The target is phosphatidylinositol 3,4,5-trisphosphate-dependent Rac exchanger 1 protein.

Target sequence: SNAIAEKGEKLYHMMMNKKVNLIKDRRRKLSTVPKCFLGNEFVAWLLEIGEISKTEEGVNLGQALLENGIIHHVSDKHQFKNEQVMYRFRYDDG

Starting nanobody binder, numbered sequentially along its chain: QVQLQESGGGLVQPGGSLRLSCSASGSGIIVVRMGWYRQALGKQRELVANIGLVGLPDYIDSVKGRFTISRDNAKNMVYLQMNSLKPEDTAVYFCNAQARPEGRLGDAYDYWGQGTQVTVSS

In silico complex, binder last:
Amino acid sequence: SNAIAEKGEKLYHMMMNKKVNLIKDRRRKLSTVPKCFLGNEFVAWLLEIGEISKTEEGVNLGQALLENGIIHHVSDKHQFKNEQVMYRFRYDDG
Amino acid sequence: QVQLQESGGGLVQPGGSLRLSCSASGSGIIVVRMGWYRQALGKQRELVANIGLVGLPDYIDSVKGRFTISRDNAKNMVYLQMNSLKPEDTAVYFCNAQARPEGRLGDAYDYWGQGTQVTVSS
Repeated sequence: SNAIAEKGEKLYHMMMNKKVNLIKDRRRKLSTVPKCFLGNEFVAWLLEIGEISKTEEGVNLGQALLENGIIHHVSDKHQFKNEQVMYRFRYDDG
Repeated sequence: QVQLQESGGGLVQPGGSLRLSCSASGSGIIVVRMGWYRQALGKQRELVANIGLVGLPDYIDSVKGRFTISRDNAKNMVYLQMNSLKPEDTAVYFCNAQARPEGRLGDAYDYWGQGTQVTVSS
């Protein structure tokens, strides 16, 4: 919906701040996954800044972003999880 | 323990304005989100607006463009500026604060005020 897309855009701009240090190139075996963030770090950051008050809310927000095409799993195989799983904003796709 | 004190409710004509205020007090806590819920007679309590430490406000659709939530983190105060009030905005408005202990990251607990009546009537 427009509301989820709007929230996603605002969160993306906040995460582009290098002091937040969530979006970065990460090595995976023989390749580099550019401009990705980890699910667990995203949820922790949301708690820290008060965008959410409970871990479950962060997972739900991440899932909503994923279902609305704002972010995607790097391999497109998983739901949003509060784990060291890589996601990327569509804005950073190529 | 977090205690909430609300103020600013009242009776107003349609098209009028009110400003609700709420303070949160407590020691050893960080108030991560503050907001307003409302409950009209015979209905369930519903979110109106809330805002986190960084100030990303959320609103329900029916109040967007008419209500503005803002927050003073140093004083743990939250405000709801309510413009262009309509009869359907009539409800008891409850301040909500979600707070966690200082020094650790984790789920916050909910705290509620006693409510303040807003009545929009001709």

Every structure here is a prediction, and all statements about binding are drawn from those predictions, never from measurement.

## Step 1: D107→E

Problem: What happens when D107→E lengthens an acidic side chain in the binder's CDR3?

Solution: Predicted affinity falls. D107 rests against target K54 and hydrogen-bonds to T55, including its backbone, while the variant has no reliable placement. The charge is unchanged, so the extra reach may fit poorly in this version of the binder.

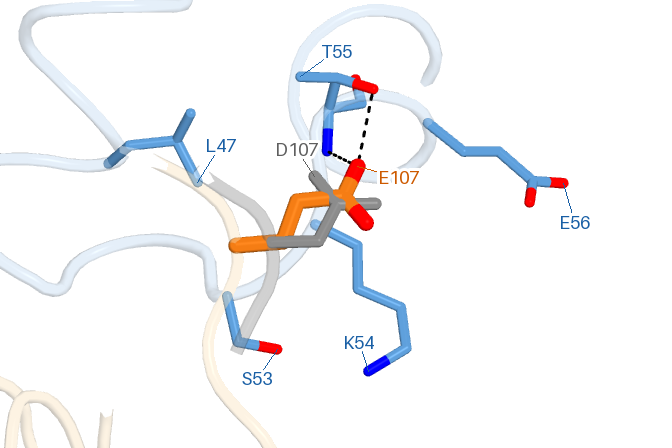
D107→E near target K54 and T55, with the old side chain gray, the new one orange and target residues blue. Here and below, any dashes link polar atoms that lie close in one sampled model; only those that persist from model to model count as bonds in the text.

## Step 2: R33→L

Problem: How does the binder respond to R33→L, which puts a hydrophobic residue in CDR1?

Solution: The calculation disfavors it. R33 lies along the target's G50–I52 loop segment and hydrogen-bonds to the backbone of G50 and E51. Leucine's side chain cannot donate such bonds, which may be why the model finds no convincing complex.

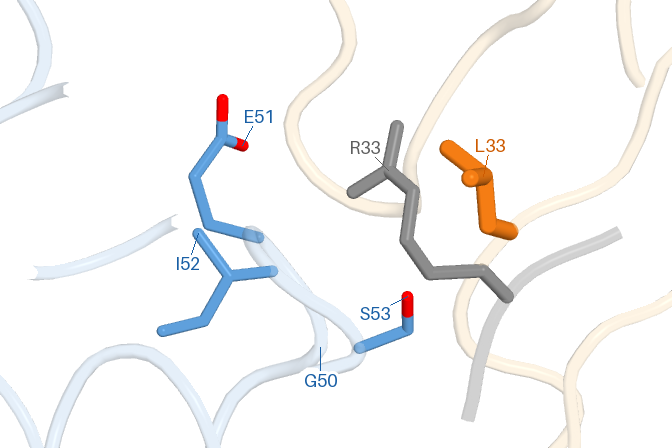
R33→L beside target G50, E51, I52 and S53.

## Step 3: G55→L

Problem: What does G55→L do by adding a side chain in the binder's CDR2?

Solution: Predicted binding is about unchanged. Neither residue touches the target consistently. Binder R33 gains a salt bridge with target E51, but binder V54 loses its backbone hydrogen bond to target I49, and the changes may offset each other. The starting design remains the current lead.

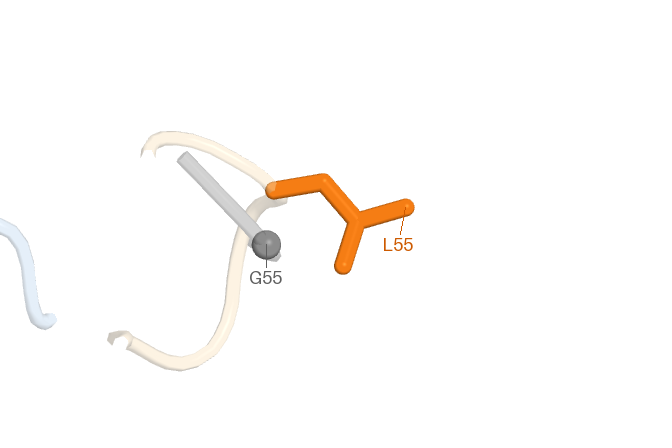
G55→L, with no target residue near enough to be drawn.

## Step 4: L53→M + D107→E

Problem: How does the binder fare with L53→M + D107→E, lengthening side chains in CDR2 and CDR3?

Solution: The pair is predicted to weaken binding. L53 leans on target I49 and shares a backbone hydrogen bond with it, while D107 holds T55. The variant cannot be placed with confidence. D107→E is already disfavored alone, so this says little about methionine, except that it brings no rescue.

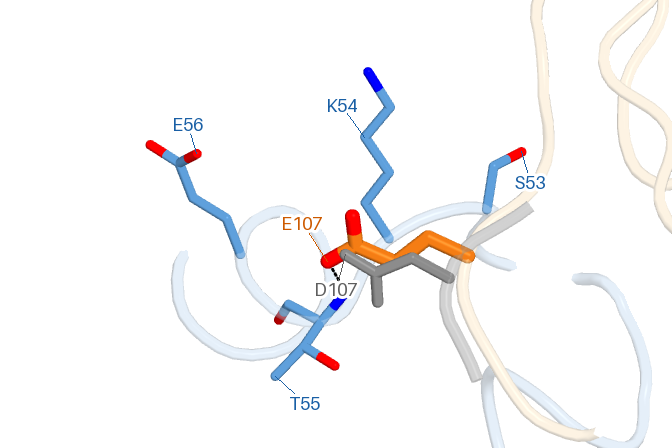
D107→E near target S53, K54, T55 and E56.

## Step 5: R33→Y + Q98→F

Problem: What comes of R33→Y + Q98→F, bringing aromatic rings into the binder's CDR1 and CDR3?

Solution: Predicted affinity drops. R33 hydrogen-bonds to the backbone of target G50 and E51, and Q98 to target S53. With the rings, no dependable pose emerges. They may be too bulky or too poor at bonding for this loop, though their effects cannot be separated.

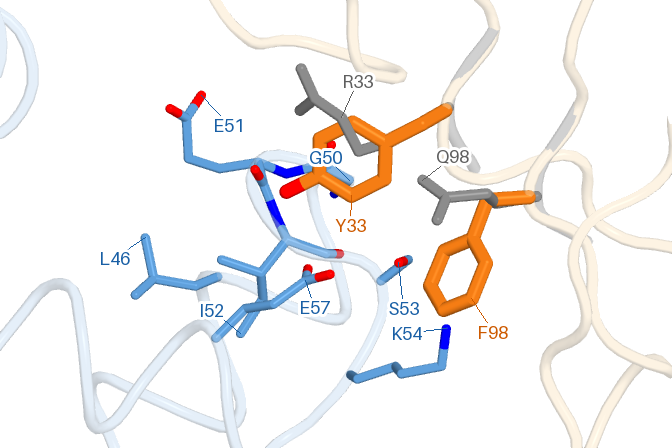
R33→Y + Q98→F laid onto the earlier pose, near target G50, E51, I52 and S53.

## Step 6: V54→D + D107→G

Problem: What if V54→D + D107→G adds an acid to the binder's CDR2 and removes one from CDR3?

Solution: This combination is disfavored by the calculation, and its placement is uncertain. V54 sits against the target's hydrophobic M14 and I49, an awkward setting for a charge. Glycine, meanwhile, lacks the side chain that D107 offers target T55. Either swap could be responsible.

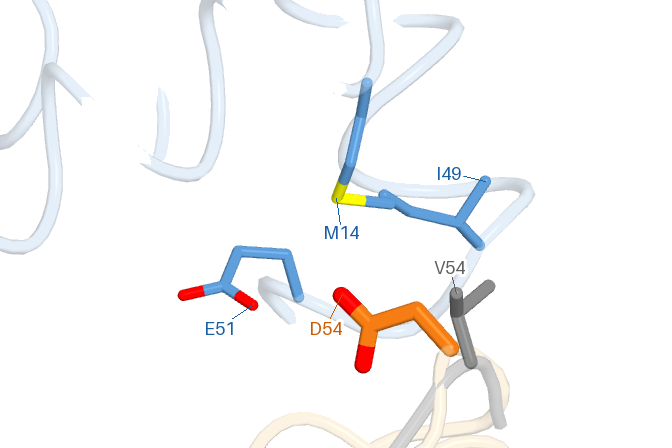
V54→D laid onto the earlier pose, near target M14, I49 and E51.

## Step 7: V32→P + L53→F + A108→E

Problem: How does V32→P + L53→F + A108→E, a swap in each binder CDR, play out?

Solution: Binding is predicted to weaken. V32 only grazes target L47, G50 and S53, but L53 and A108 form backbone hydrogen bonds with target I49 and S53, respectively. The variant has no trustworthy pose. Proline's rigidity or the larger side chains might disturb that close approach, but no swap can be singled out.

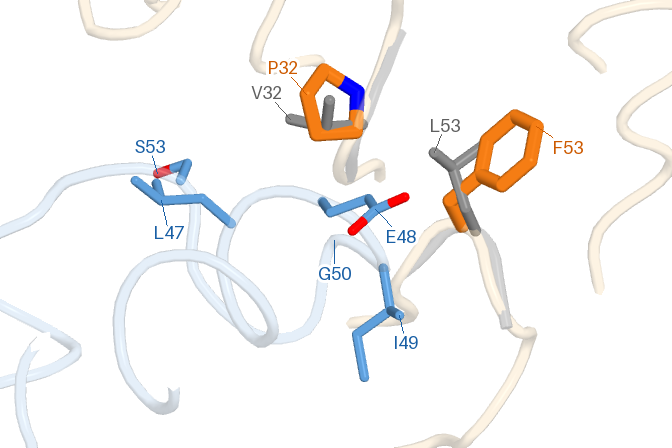
V32→P and L53→F laid onto the earlier pose, near target L47, I49, G50 and S53.

## Step 8: R100→L

Problem: What is the effect of R100→L, removing a positive charge from the binder's CDR3?

Solution: Predicted affinity declines. R100 hydrogen-bonds to the backbone of target L47, near the end of a helix, where exposed carbonyls often welcome arginine. Leucine is shorter and nonpolar, so losing that bond plausibly explains why the model cannot settle on a complex.

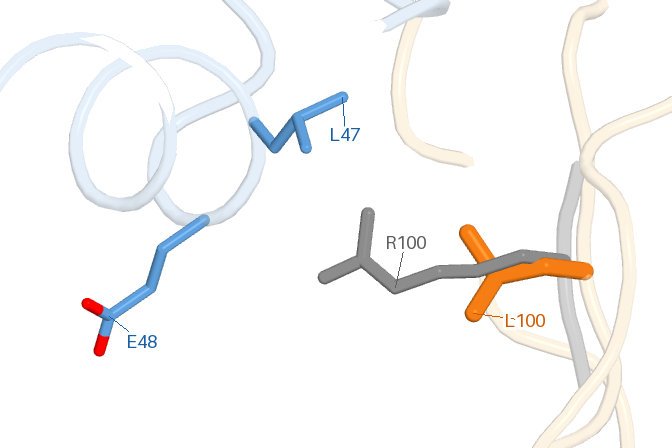
R100→L laid onto the earlier pose, near target L47 and E48.

## Step 9: V32→I + L56→A

Problem: What follows when V32→I + L56→A enlarges one hydrophobic binder residue and trims another?

Solution: The calculation is roughly indifferent. The binder docks differently, with I32 in CDR1 meeting target E48. In CDR2, A56 keeps none of leucine's contacts with target K10, M14 and E51. The new arrangement offers no predicted advantage, so neither swap is kept.

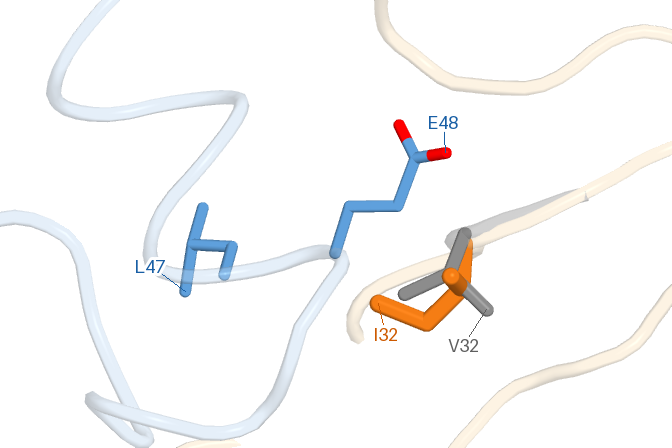
V32→I near target L47 and E48, with the old binder laid onto the new pose.

## Step 10: D58→Q + R100→Y

Problem: How does the binder behave when D58→Q + R100→Y neutralizes charges in CDR2 and CDR3?

Solution: The calculation disfavors the pair and yields no reliable pose. Glutamine cannot reproduce the salt bridge from D58 to target K7, and tyrosine may not replace the bond from R100 to the target's L47 backbone. Both losses could contribute.

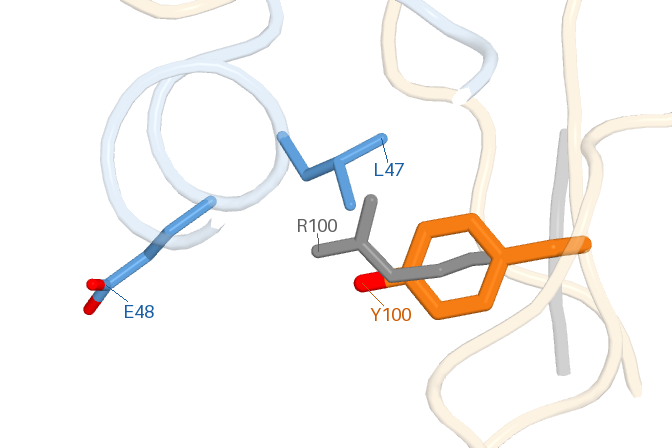
R100→Y laid onto the earlier pose, near target L47 and E48.

## Step 11: V32→T + L53→M + D107→E

Problem: What happens when a CDR1 hydroxyl joins the swaps of step 4, giving the binder V32→T + L53→M + D107→E?

Solution: Predicted affinity rises, and this becomes the current lead. Where valine only brushed the target, T32 nestles against G50 and S53 and hydrogen-bonds to S53. M53 moves its contact and backbone bond from target I49 to G50, and E107 preserves the contacts with target K54 and T55. Binder R33 lets go of target G50 and gains a salt bridge with E51, though it also nears the like-charged K7.

Only V32→T separates this design from step 4, so it makes the difference in this combination. Threonine is about valine's size, and its hydroxyl probably helps fix the binder on the loop.

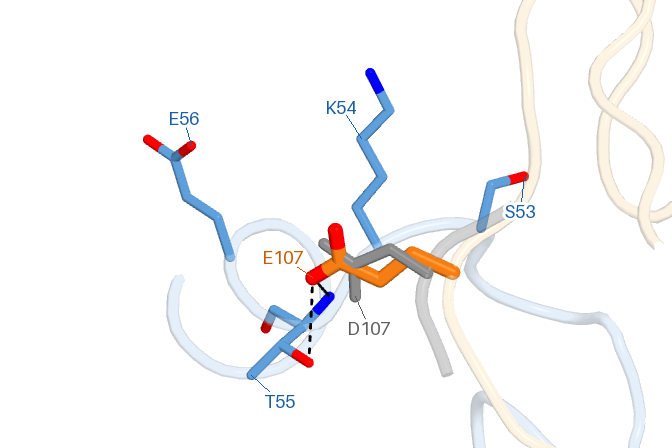
D107→E beside target S53, K54, T55 and E56.

## Step 12: L56→P

Problem: What does L56→P do by stiffening the binder's CDR2?

Solution: Predicted affinity holds about level. In the current lead, L56 lies against target E6, K7 and K10, whereas P56 meets target N21 in a different pose. As in step 9, replacing this leucine accompanies a new docking arrangement without a predicted gain, so L56 stays.

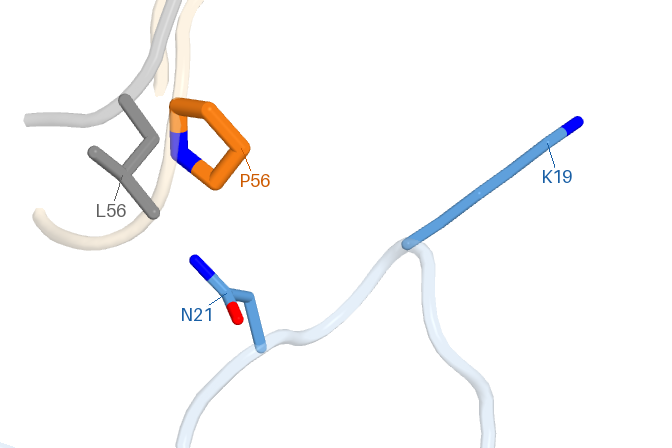
L56→P near target K19 and N21, with the old binder laid onto the new pose.

## Step 13: Q98→A

Problem: What results from Q98→A, cutting a polar side chain in the binder's CDR3 down to a methyl group?

Solution: The swap is predicted to strengthen binding and joins the current lead. Q98 hydrogen-bonds to target S53, which A98 only skims, but binder A108 gains a backbone hydrogen bond to target K54. Less bulk may let CDR3 settle closer, and with binder T32 already bonding to S53, glutamine may be dispensable.

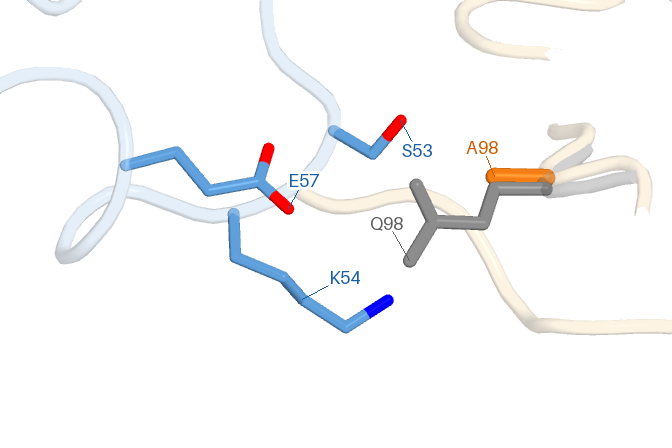
Q98→A near target S53, K54 and E57.

## Step 14: G55→L + Y109→E

Problem: How does the binder do with G55→L + Y109→E, adding bulk to CDR2 and an acid to CDR3?

Solution: The calculation favors the pair, and both are carried forward. Glycine scarcely reached target E51, but L55 fits against K7, K10, L11 and E51 and forms a backbone hydrogen bond with E51. The hydrocarbon stems of lysines, together with L11, can make a good seat for leucine. Binder M53 also gains a backbone bond to target E51, and binder R33 no longer sits close to K7, although binder V54 and L56 lose contacts with K10.

E109, like tyrosine, has only a glancing contact with target K54, though its charge could help. The contacts point toward L55, but the swaps are not separated here. G55→L was neutral in step 3, so its value probably depends on the surrounding residues.

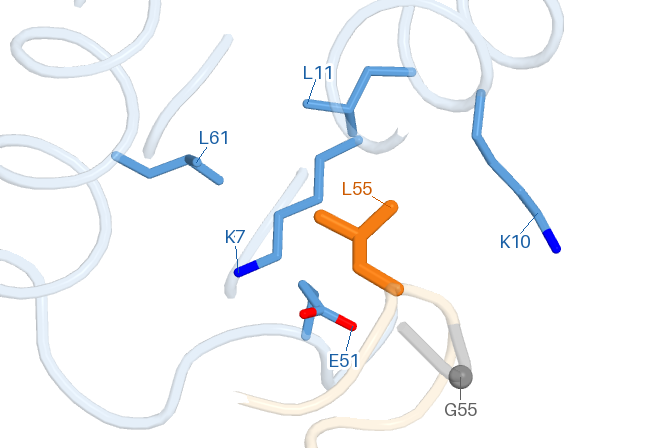
G55→L among target K7, K10, L11, E51 and L61.

## Step 15: E107→F

Problem: What changes when E107→F replaces an acid in the binder's CDR3 with an aromatic ring?

Solution: Predicted affinity falls sharply. E107 lies against target K54 and T55 and hydrogen-bonds to T55, while F107 ends up against E48 in a shifted pose. Binder T32 trades its bond with target S53 for bonds to the I49 and G50 backbone, and binder R33 loses its salt bridge and hydrogen bond with E51. The acid appears to help hold the whole interface in register.

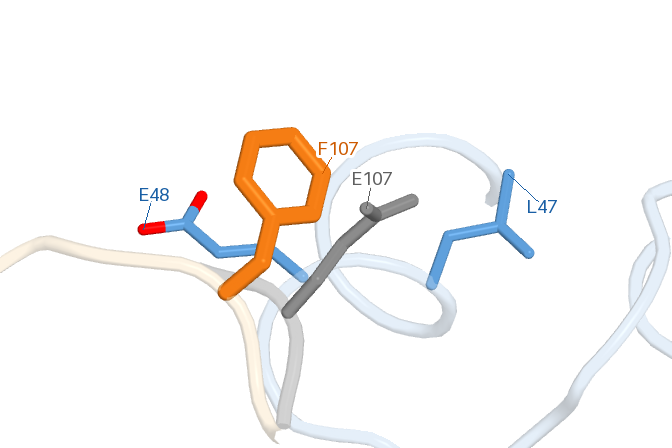
E107→F near target L47 and E48, with the old binder laid onto the new pose.

## Step 16: R33→Y + E107→N

Problem: What if R33→Y + E107→N exchanges two charged binder residues for neutral polar ones?

Solution: The calculation strongly disfavors this, and no credible pose remains. Tyrosine cannot form the salt bridge that R33 makes with target E51, and asparagine lacks the reach and charge of E107 beside target K54 and T55. Their shares are unknown, but steps 2 and 15 suggest both positions are sensitive.

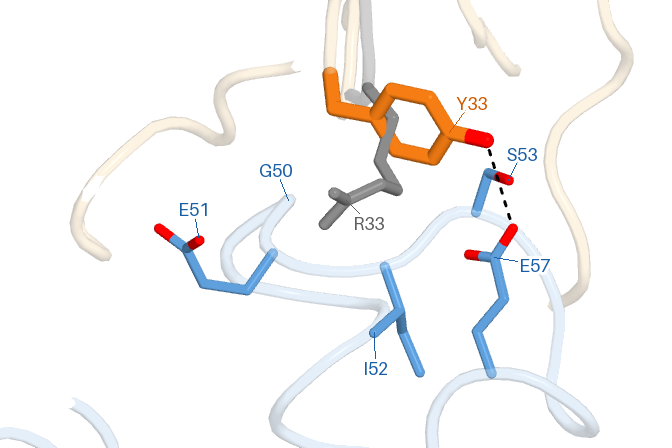
R33→Y near target G50, E51, I52 and S53.

## Step 17: L55→Y

Problem: How does L55→Y, a larger side chain in the binder's CDR2, compare?

Solution: It is predicted to weaken binding, so leucine stays. L55 fills the space among target K7, K10, L11 and E51, whereas Y55 merely brushes K10. Binder V54 and L56 regain contact with K10, but M53 and V54 lose backbone bonds to target E51. The ring probably fits this space poorly and displaces CDR2.

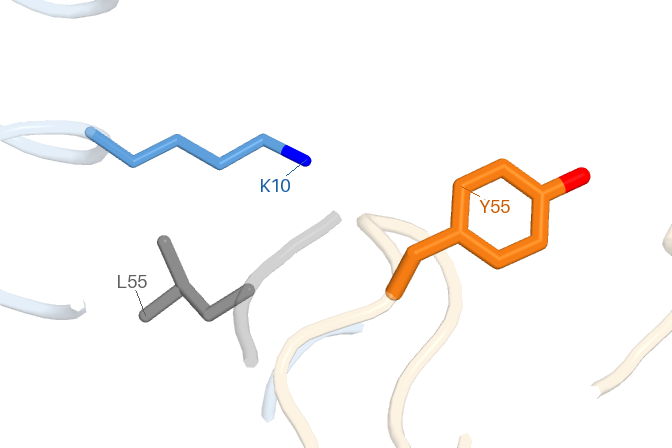
L55→Y near target K10, with the old binder laid onto the new pose.

## Step 18: D58→Y

Problem: What does D58→Y do by swapping an acid for a ring in the binder's CDR2?

Solution: Predicted affinity goes down. The salt bridge from D58 to target K7 disappears, and Y58 finds no lasting contact. Binder L55 also slips off target K7 and K10, and binder R33 again approaches the positive K7. The acid likely both tethers CDR2 and offsets that charge.

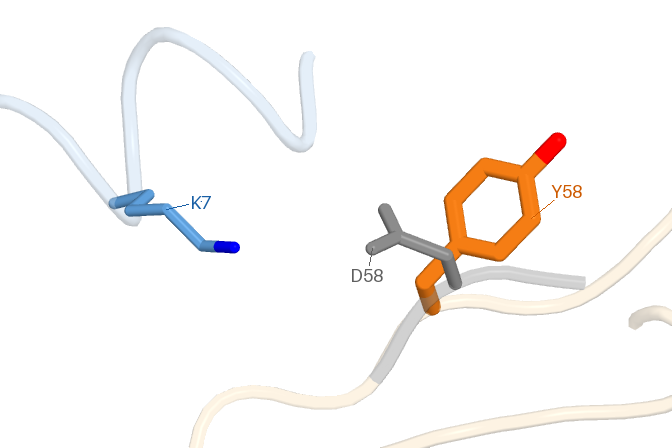
D58→Y near target K7.

## What the target wants

The best design is the lead from step 14, carrying V32→T + L53→M + G55→L + Q98→A + D107→E + Y109→E. The calculation favors it over the start by a wide margin, with moderate confidence in its interface.

Final sequence: QVQLQESGGGLVQPGGSLRLSCSASGSGIIVTRMGWYRQALGKQRELVANIGMVLLPDYIDSVKGRFTISRDNAKNMVYLQMNSLKPEDTAVYFCNAAARPEGRLGEAEDYWGQGTQVTVSS

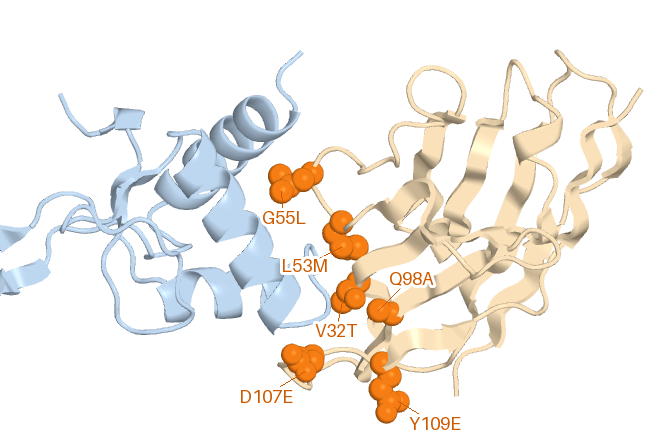
The final complex, with the target pale blue, the binder pale orange and side chains that differ from the start as orange spheres.

The predictions favor a binder that follows the target's G50–K54 loop with hydrogen bonds. That means a small hydroxyl at binder position 32 for target S53, arginine at 33 for E51, and close backbone contact from binder M53, V54, L55 and A108. Position 98 does better with alanine than glutamine once T32 is present.

On either side of the loop, they favor arginine at binder 100 for the target's L47 and E48 backbone, and an acid at 107 for K54 and T55. Along the target's E6–M14 helix, they favor aliphatic residues at binder 54 and 55, especially leucine at 55, and aspartate at 58 for K7. Position 56 tolerates change but may steer the pose, and the separate value of M53 and E109 is unresolved.

The predictions argue against leucine at binder 33 or 100 and aromatic rings at 55, 58 or 107. They also warn against judging a swap in only one setting, since D107→E is disfavored alone and G55→L is neutral alone, yet both belong to the most favored design.